Side-chain swaps in an antibody Fv against a Microbacterium YbjQ family protein

The starting design was an antibody Fv that sat across a helix and the neighbouring strands of its target, a YbjQ family protein from Microbacterium. All structures and binding effects here were computed, and none was measured.

Target sequence: MLVTTMNDVPGATITSVIGEVSGLTVRARNIGAQIGAGFKALGGGELKGLTLQLEQTRAEAVQRLIAVAEAQGANAVVAMRYDSNELDQNFQEVVAYGTAVVISS

Starting heavy and light chains: VH: EVQLQQSGPELVKPGASVKISCKASGYTFTDFYMNWMKQSPEKSLEWIGEIFPRSGDTTDNQKFKAKATLTVDKSSSTAYMQLKSLTSEDSAVYYCARFAFEYWGQGTSVTVSS VL: DIVLTQSPASLAVSLGQRATISCRASESVTYSHSKFVQWYQQKPGQPPKVLIYAANIVYSGVPARFSGSGSGTDFSLNIHPVEEDDIAMYFCQQDMFQPYTFGGGTKLEIK

The two are predicted to dock like this:
């Protein structure tokens, strides 16, 4: 499954548009990583605990997006985007969405 | 096509360890969580845990935390699960599956007998 | 842990009739418009094979006689018309909350 943020795939032709697909993940926020992030902000540098949790949540959302696209017979997703929200102080939502298509070279 | 090829059946004695492999092909191995499941003889399925091959980070079902260790070899696109201190209750078929569970390996039978 | 309760545990259906398998979750496995329930078919000596993704999306290449429905805590797999090839175990599964969990299975037989 090819996933891209572009509206097309260079070197390939979109032969069918299946439609909009999305993958949603809701994860509990890691309180331990947030405490570590506080120490790190005092000393500068990357907030590794929060960064790792966000990377995992985005990866899972994309994997769910791909599963929906594959279930519908797609071989690519174009115009892929993320959208993220905090639901409350304990949870974060990440959506990956795009257009499921069939491409041929 | 996506394929997950698991290692062959294991017949082992109590107290031993086994390491089951799951070789992935047909997709970018480092882009997807690899999951492991246990199916006991009563046909119930239990999730053991997941590993993200890019980082090696794992999330384990607490029930299996002391029993199973998940690793990957990115260069061979292979996930591994090691089961230690085997007892007869560990006799089962073990599966790898790519998240979101649309592609499964063929299963690896583990039989623990005295 | 989210418990998935399948019913019935065993189901015998005449060829050409409708089979309906229920899956009830101990907590909601629906958020917004997303439904975090899959259905699998498993034949003896084989791994589970996905039939339905996200409660109601029939997987590509799966016969149209398979359908899924439901939301919240109550989900159903429907097979109509039942064919001989449908003799198998059927499992529901949730992937909203870790640990991910499976239903106990339903054995479908032809009577």
């Amino acid at each position: 499954m090819l996933v891209t943020t572009m509206n097309d795939v260079p070197g390939a032709t979109i032969t069918s548009v299946i439609g909009e697909v999305s993958g949603l993940t809701v994860r509990a926020r890691n309180i331990g990583a947030q405490i570590g992030a506080g120490f790190k902000a005092l000393g500068g540098g990357e907030l590794k605990g929060l960064t790792l949790q966000l990377e995992q949540t985005r990866a899972e959302a994309v994997q769910r997006l791909i599963a929906v696209a594959e279930a519908q017979g797609a071989n690519a997703v174009v115009a892929m985007r993320y959208d993220s929200n905090e639901l409350d102080q304990n949870f974060q939502e990440v959506v990956a969405y795009g257009t499921a298509v069939v491409i041929s070279s | 096509e996506v394929q997950l090829q698991q290692s062959g059946p294991e017949l082992v004695k109590p107290g031993a360890s086994v390491k089951i492999s799951c070789k992935a092909s047909g997709y970018t191995f480092t882009d997807f969580y690899m999951n492991w499941m246990k199916q006991s003889p009563e046909k119930s399925l239990e999730w053991i845990g997941e590993i993200f091959p890019r980082s090696g980070d794992t999330t384990d079902n607490q029930k299996f935390k002391a029993k199973a260790t998940l690793t990957v070899d990115k260069s061979s696109s292979t996930a591994y699960m090691q089961l230690k201190s085997l007892t007869s209750e560990d006799s089962a078929v073990y599966y790898c599956a790519r998240f979101a569970f649309e592609y499964w390996g063929q299963g690896t039978s583990v039989t623990v007998s005295s | 842990d989210i418990v998935l309760t399948q019913s019935p545990a065993s189901l015998a259906v005449s060829l050409g009739q409708r089979a309906t398998i229920s899956c009830r979750a101990s907590e909601s496995v629906t958020y917004s418009h997303s439904k975090f329930v899959q259905w699998y078919q498993q034949k003896p000596g084989q791994p589970p094979k996905v039939l339905i993704y996200a409660a109601n999306i029939v997987y590509s290449g799966v016969p149209a006689r398979f359908s899924g429905s439901g939301s919240g805590t109550d989900f159903s797999l429907n097979i109509h018309p039942v064919e001989e090839d449908d003799i198998a175990m059927y499992f529901c599964q949730q992937d909203m909350f870790q640990p991910y969990t499976f239903g106990g299975g339903t054995k479908l037989e032809i009577k």

Numbering runs sequentially along each chain. Binder residues are labelled heavy or light, and unlabelled residues belong to the target.

The heavy chain lay along the helix, with heavy Asp31, Phe32, Tyr33 and Phe99 gathered around Gln63, and heavy Arg98 forming a salt bridge with Glu70. Light CDR-L1 covered the strands around Leu24, light Asp95 paired with Arg64, and light CDR-L2 met the helix end at Ala71. Each new design was made from the best one so far, called the parent.

The first design combined heavy D31M and F32W, and the predicted verdict was reduced binding. In the parent, heavy Asp31 made a backbone hydrogen bond to Gln63, and heavy Phe32 rested against Gln63 and Ile66. The variant could not be placed reliably. The larger tryptophan may have crowded the helix, but neither swap was tested alone.

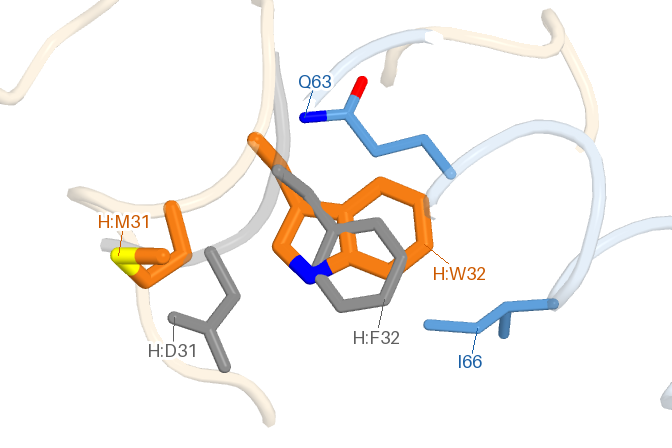
Heavy D31M and F32W beside Gln63 and Ile66, with old side chains gray, new ones orange and target residues blue. Here and below, any dashes link polar atoms that lie close in one sampled model; the discussion ignores those that don't recur across predictions.

Swapped into the parent, heavy A100M and light F36D impaired predicted binding. Heavy Ala100 had only grazed Ala67, whereas light Phe36 had lain against Leu24 and Arg64. No dependable pose emerged. Aspartate might seem a natural partner for Arg64, but it probably covered Leu24 poorly, and the methionine may also have been too long.

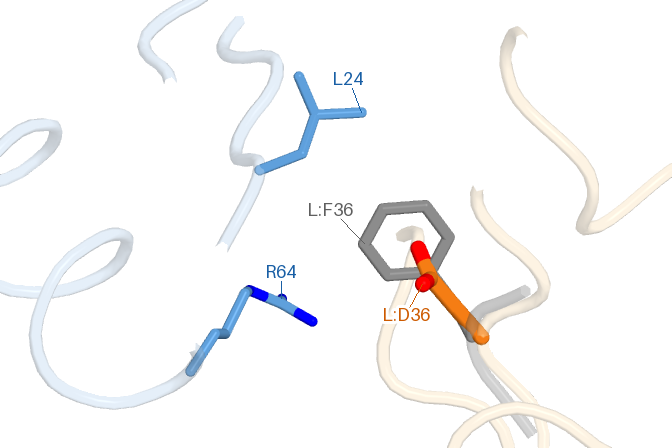
Light F36D near Leu24 and Arg64, with the variant laid onto the parent's pose.

Once heavy Y103R was in the sequence, predicted affinity was lower. Heavy Tyr103 had packed against Glu70. Arginine could in principle pair with that acid, yet the model settled on no clear arrangement, suggesting that the ring mattered more than another positive charge.

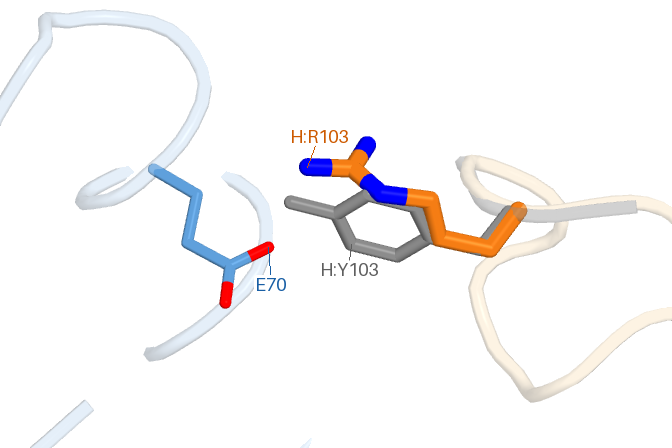
Heavy Y103R beside Glu70.

Heavy Y33F and S55T, together with light H33F, amounted to a predicted upgrade and became the parent. Heavy Phe33 kept the tyrosine's packing and backbone hydrogen bond at Gln63 and also reached Gln56 and Glu60. Heavy Thr55 touched Leu52 and hydrogen-bonded to Gln56, where serine had made no lasting contact. Heavy Arg54 gained a salt bridge with Glu55, while neither residue at light 33 engaged the target steadily. Broader coverage of the helix plausibly helped, though no single swap can take the credit.

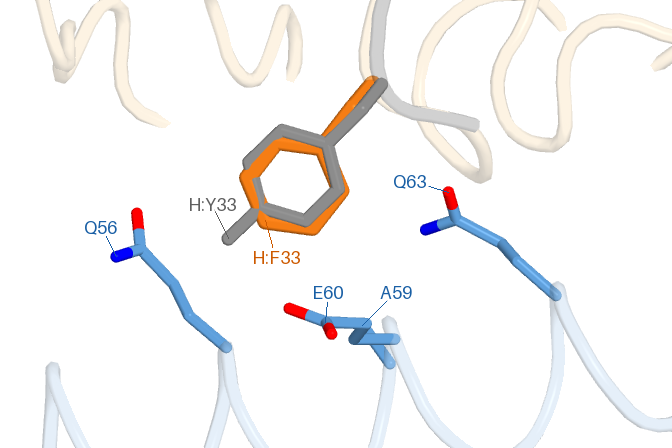
Heavy Y33F with Gln56, Ala59, Glu60 and Gln63.

The computed verdict on heavy D31E with F99L was sharply reduced binding. Heavy Phe99 had spanned Glu60, Gln63 and Arg64, and heavy Asp31 had bonded to Gln63. The new pose was too uncertain to interpret. Leucine is hydrophobic but lacks a broad, flat face, which may have mattered more than lengthening the acid.

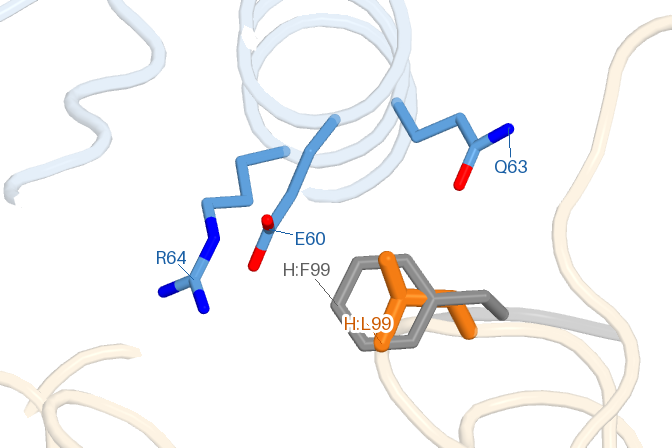
Heavy F99L with Glu60, Gln63 and Arg64.

Light S60Y did not appreciably alter predicted binding, and the parent stayed. The backbone-to-backbone hydrogen bond with Ala71 survived, and the tyrosine added packing on Gln72 and Gly73. Extra contact at this edge of the site apparently offered little.

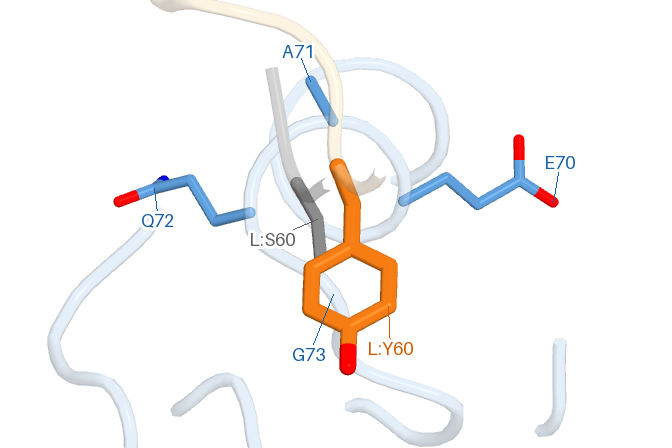
Light S60Y with Glu70, Ala71, Gln72 and Gly73.

With heavy A100P and light S32K in place, expected affinity was higher, and both were carried forward. Heavy Pro100, in CDR-H3, lay against Gln63, Arg64 and Ala67, where alanine had only brushed the last of these. Light Lys32 exchanged serine's faint contact with Leu24 for a salt bridge to Glu93, although light Tyr59 lost touch with Glu70. A snugger, stiffer loop and the new charge pair could each have contributed.

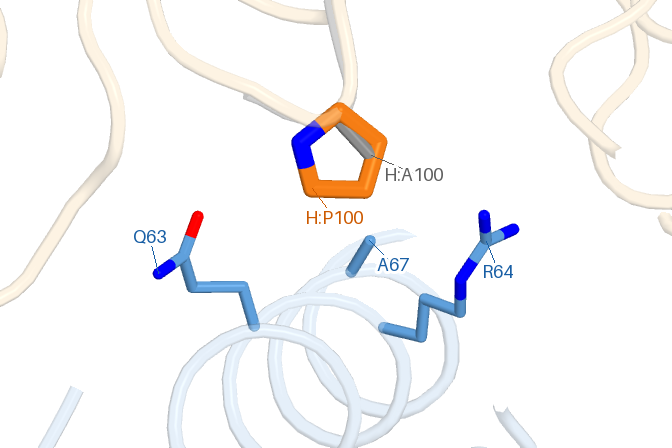
Heavy A100P with Gln63, Arg64 and Ala67.

Light Y59W with Y100H counted as an upgrade to modelled binding and gave the next parent. Light Trp59 covered both Glu70 and Ala71, where the tyrosine had been reaching only Ala71. Light His100 gave up the tyrosine's marginal contacts with Glu60 and Arg64, and heavy Pro100 slipped off Arg64. The wider ring at the helix end was a plausible source of the gain, but it was not isolated.

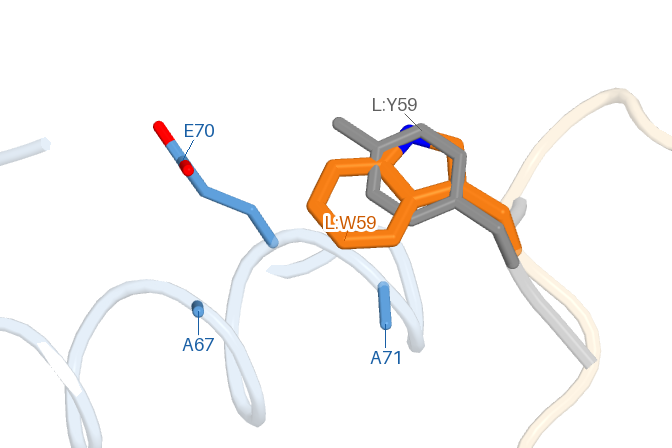
Light Y59W with Ala67, Glu70 and Ala71.

For heavy P100H, the predicted verdict was weaker binding. Histidine touched Ala67 just as proline had, but the salt bridge between heavy Arg54 and Glu55 disappeared. The local contacts did not explain the decline. Together with the earlier methionine design, it suggested that this position preferred a compact residue.

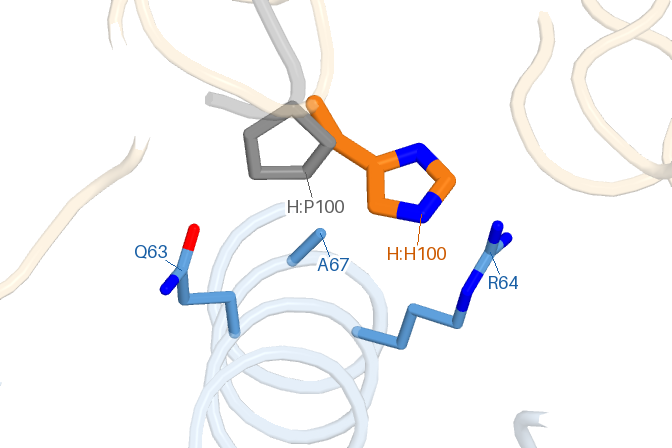
Heavy P100H with Gln63, Arg64 and Ala67.

Introduced together, light S34Q and F36Y boosted predicted binding and were kept. Light Ser34 had scarcely reached Leu24, but glutamine packed against it and hydrogen-bonded to its backbone. Light Tyr36 retained the phenylalanine's contact with Arg64 and also bonded to the Leu24 backbone. Both thus supplied polar partners for the strand, which may explain the gain. Elsewhere, light Tyr31 left Leu87 and gained a hydrogen bond to Glu93, while heavy Glu50 formed a salt bridge with Arg27 and drew near the like-charged Glu60.

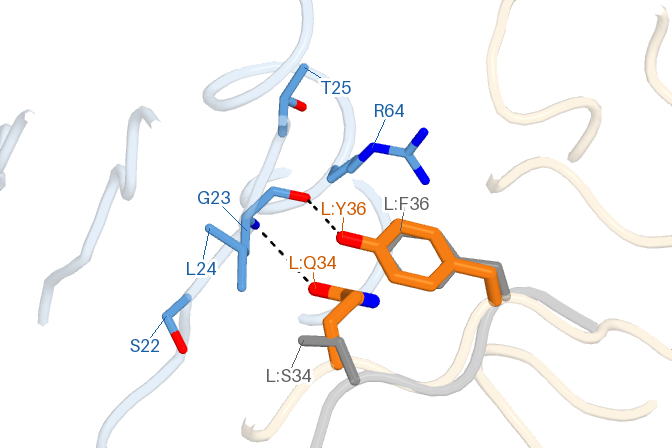
Light S34Q and F36Y with Ser22, Gly23, Leu24, Thr25 and Arg64.

Once heavy F99S was introduced, computed affinity was far lower. Serine barely reached Gln63, whereas phenylalanine had covered Glu60, Gln63 and Arg64, and heavy Phe33 lost its packing on Gln63 too. This lone swap agreed with the earlier leucine design: the position appeared to need a large ring lying across the aliphatic parts of those polar side chains.

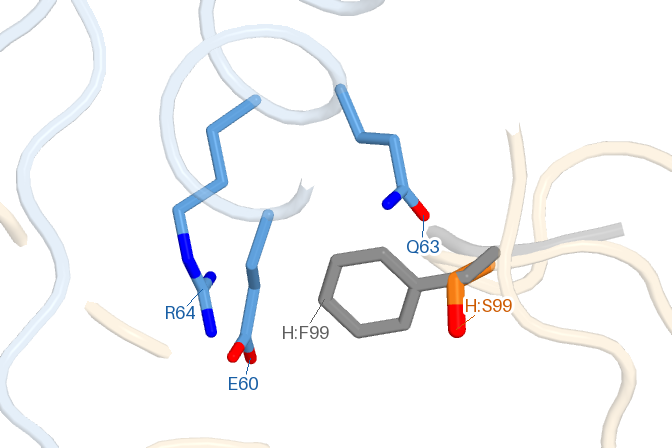
Heavy F99S with Glu60, Gln63 and Arg64.

Heavy R98Y with light K32H was a large downgrade in predicted binding. Heavy Tyr98 lost arginine's salt bridge to Glu70 and only skimmed Ile66. Light His32 lost lysine's bridge to Glu93 and its packing on Leu24, making only faint contact with Leu87 and Glu93. Hydrogen bonds shifted too, including a new one from heavy Tyr103 to Glu70, but evidently did not compensate. Losing two charge pairs was the likely cause, with the share of each unknown.

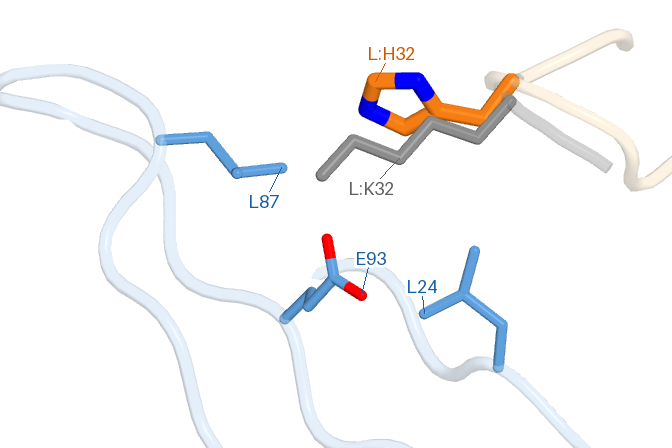
Light K32H with Leu24, Leu87 and Glu93.

The verdict on light Y36W with Y53E was much poorer modelled binding. Light Trp36 packed on Leu24 and Arg64 but lacked the tyrosine's hydrogen bond to the strand. At framework position light 53, glutamate touched Ala71 and abandoned the tyrosine's contacts with Ala67 and Val68. The bridge from heavy Glu50 to Arg27 also vanished. An acid probably suited that nonpolar patch badly, though either swap could have done the damage.

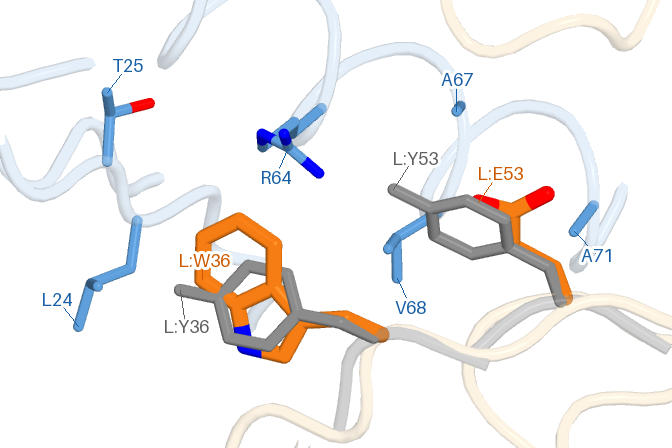
Light Y36W and Y53E with Leu24, Thr25, Arg64, Ala67, Val68 and Ala71.

Swapped in alone, heavy E102T strengthened predicted binding and was carried forward. Heavy Glu102 had sat close to Glu70, acid against acid, whereas the neutral threonine only grazed it. Heavy Tyr103 regained its packing on Glu70, light Ser60 settled against Ala71, and heavy Glu50 no longer crowded Glu60. Relief of charge repulsion was the simplest explanation.

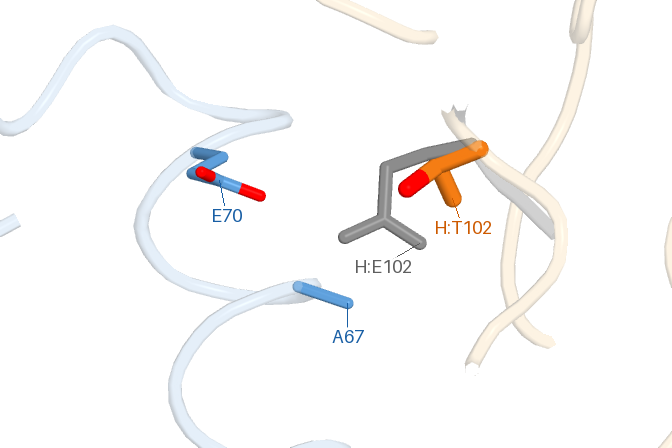
Heavy E102T with Ala67 and Glu70.

With heavy D57L and light Q34V in the sequence, expected affinity was about the same, so the parent was retained. Heavy Leu57 kept the aspartate's contact with Leu52 and added Gln56. Light Val34 still touched Leu24 but lost glutamine's hydrogen bond to its backbone, and light Lys32 and Phe33 lost packing on that strand. Gains on the helix may have offset these losses, or neither swap mattered much.

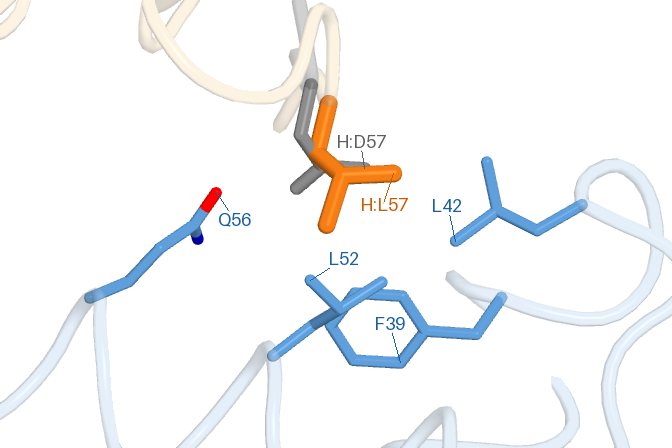
Heavy D57L with Phe39, Leu42, Leu52 and Gln56.

The best design overall was the one completed by heavy E102T. It also carried heavy Y33F, S55T and A100P, and light S32K, H33F, S34Q, F36Y, Y59W and Y100H. It had a confidently modelled interface and was predicted to bind far better than the start.

Final heavy and light chains: VH: EVQLQQSGPELVKPGASVKISCKASGYTFTDFFMNWMKQSPEKSLEWIGEIFPRTGDTTDNQKFKAKATLTVDKSSSTAYMQLKSLTSEDSAVYYCARFPFTYWGQGTSVTVSS VL: DIVLTQSPASLAVSLGQRATISCRASESVTYKFQKYVQWYQQKPGQPPKVLIYAANIVWSGVPARFSGSGSGTDFSLNIHPVEEDDIAMYFCQQDMFQPHTFGGGTKLEIK

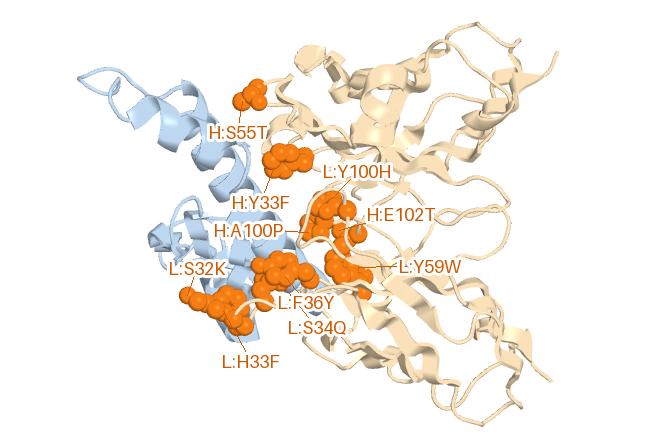
The whole final complex, with the target pale blue, the binder pale orange and side chains that differ from the start as orange spheres.

On the helix, the predictions favored aromatic rings: phenylalanine at heavy 99 across Glu60, Gln63 and Arg64, supported by heavy Phe32 and Phe33, with heavy Tyr103 on Glu70, light Tyr53 on Ala67 and Val68, and light Trp59 at the helix end. A compact proline suited heavy 100. On the strands, they favored light Tyr31 over Leu24 and Val26, with light Tyr36 and, less certainly, light Gln34 bonding to the Leu24 backbone. The preferred charge pattern set heavy Arg98 against Glu70 and light Lys32 against Glu93, with light Asp95 on Arg64 and heavy Glu50 on Arg27, although those last two were never varied.

Single swaps gave the firmest evidence on what to avoid: a small residue at heavy 99, arginine at heavy 103, histidine at heavy 100, and an acid at heavy 102 beside Glu70. Paired swaps also argued against an acid at light 36 or 53, tryptophan at light 36 or heavy 32, and giving up the salt bridges to Glu70 and Glu93. Added bulk at light 60 brought no predicted benefit.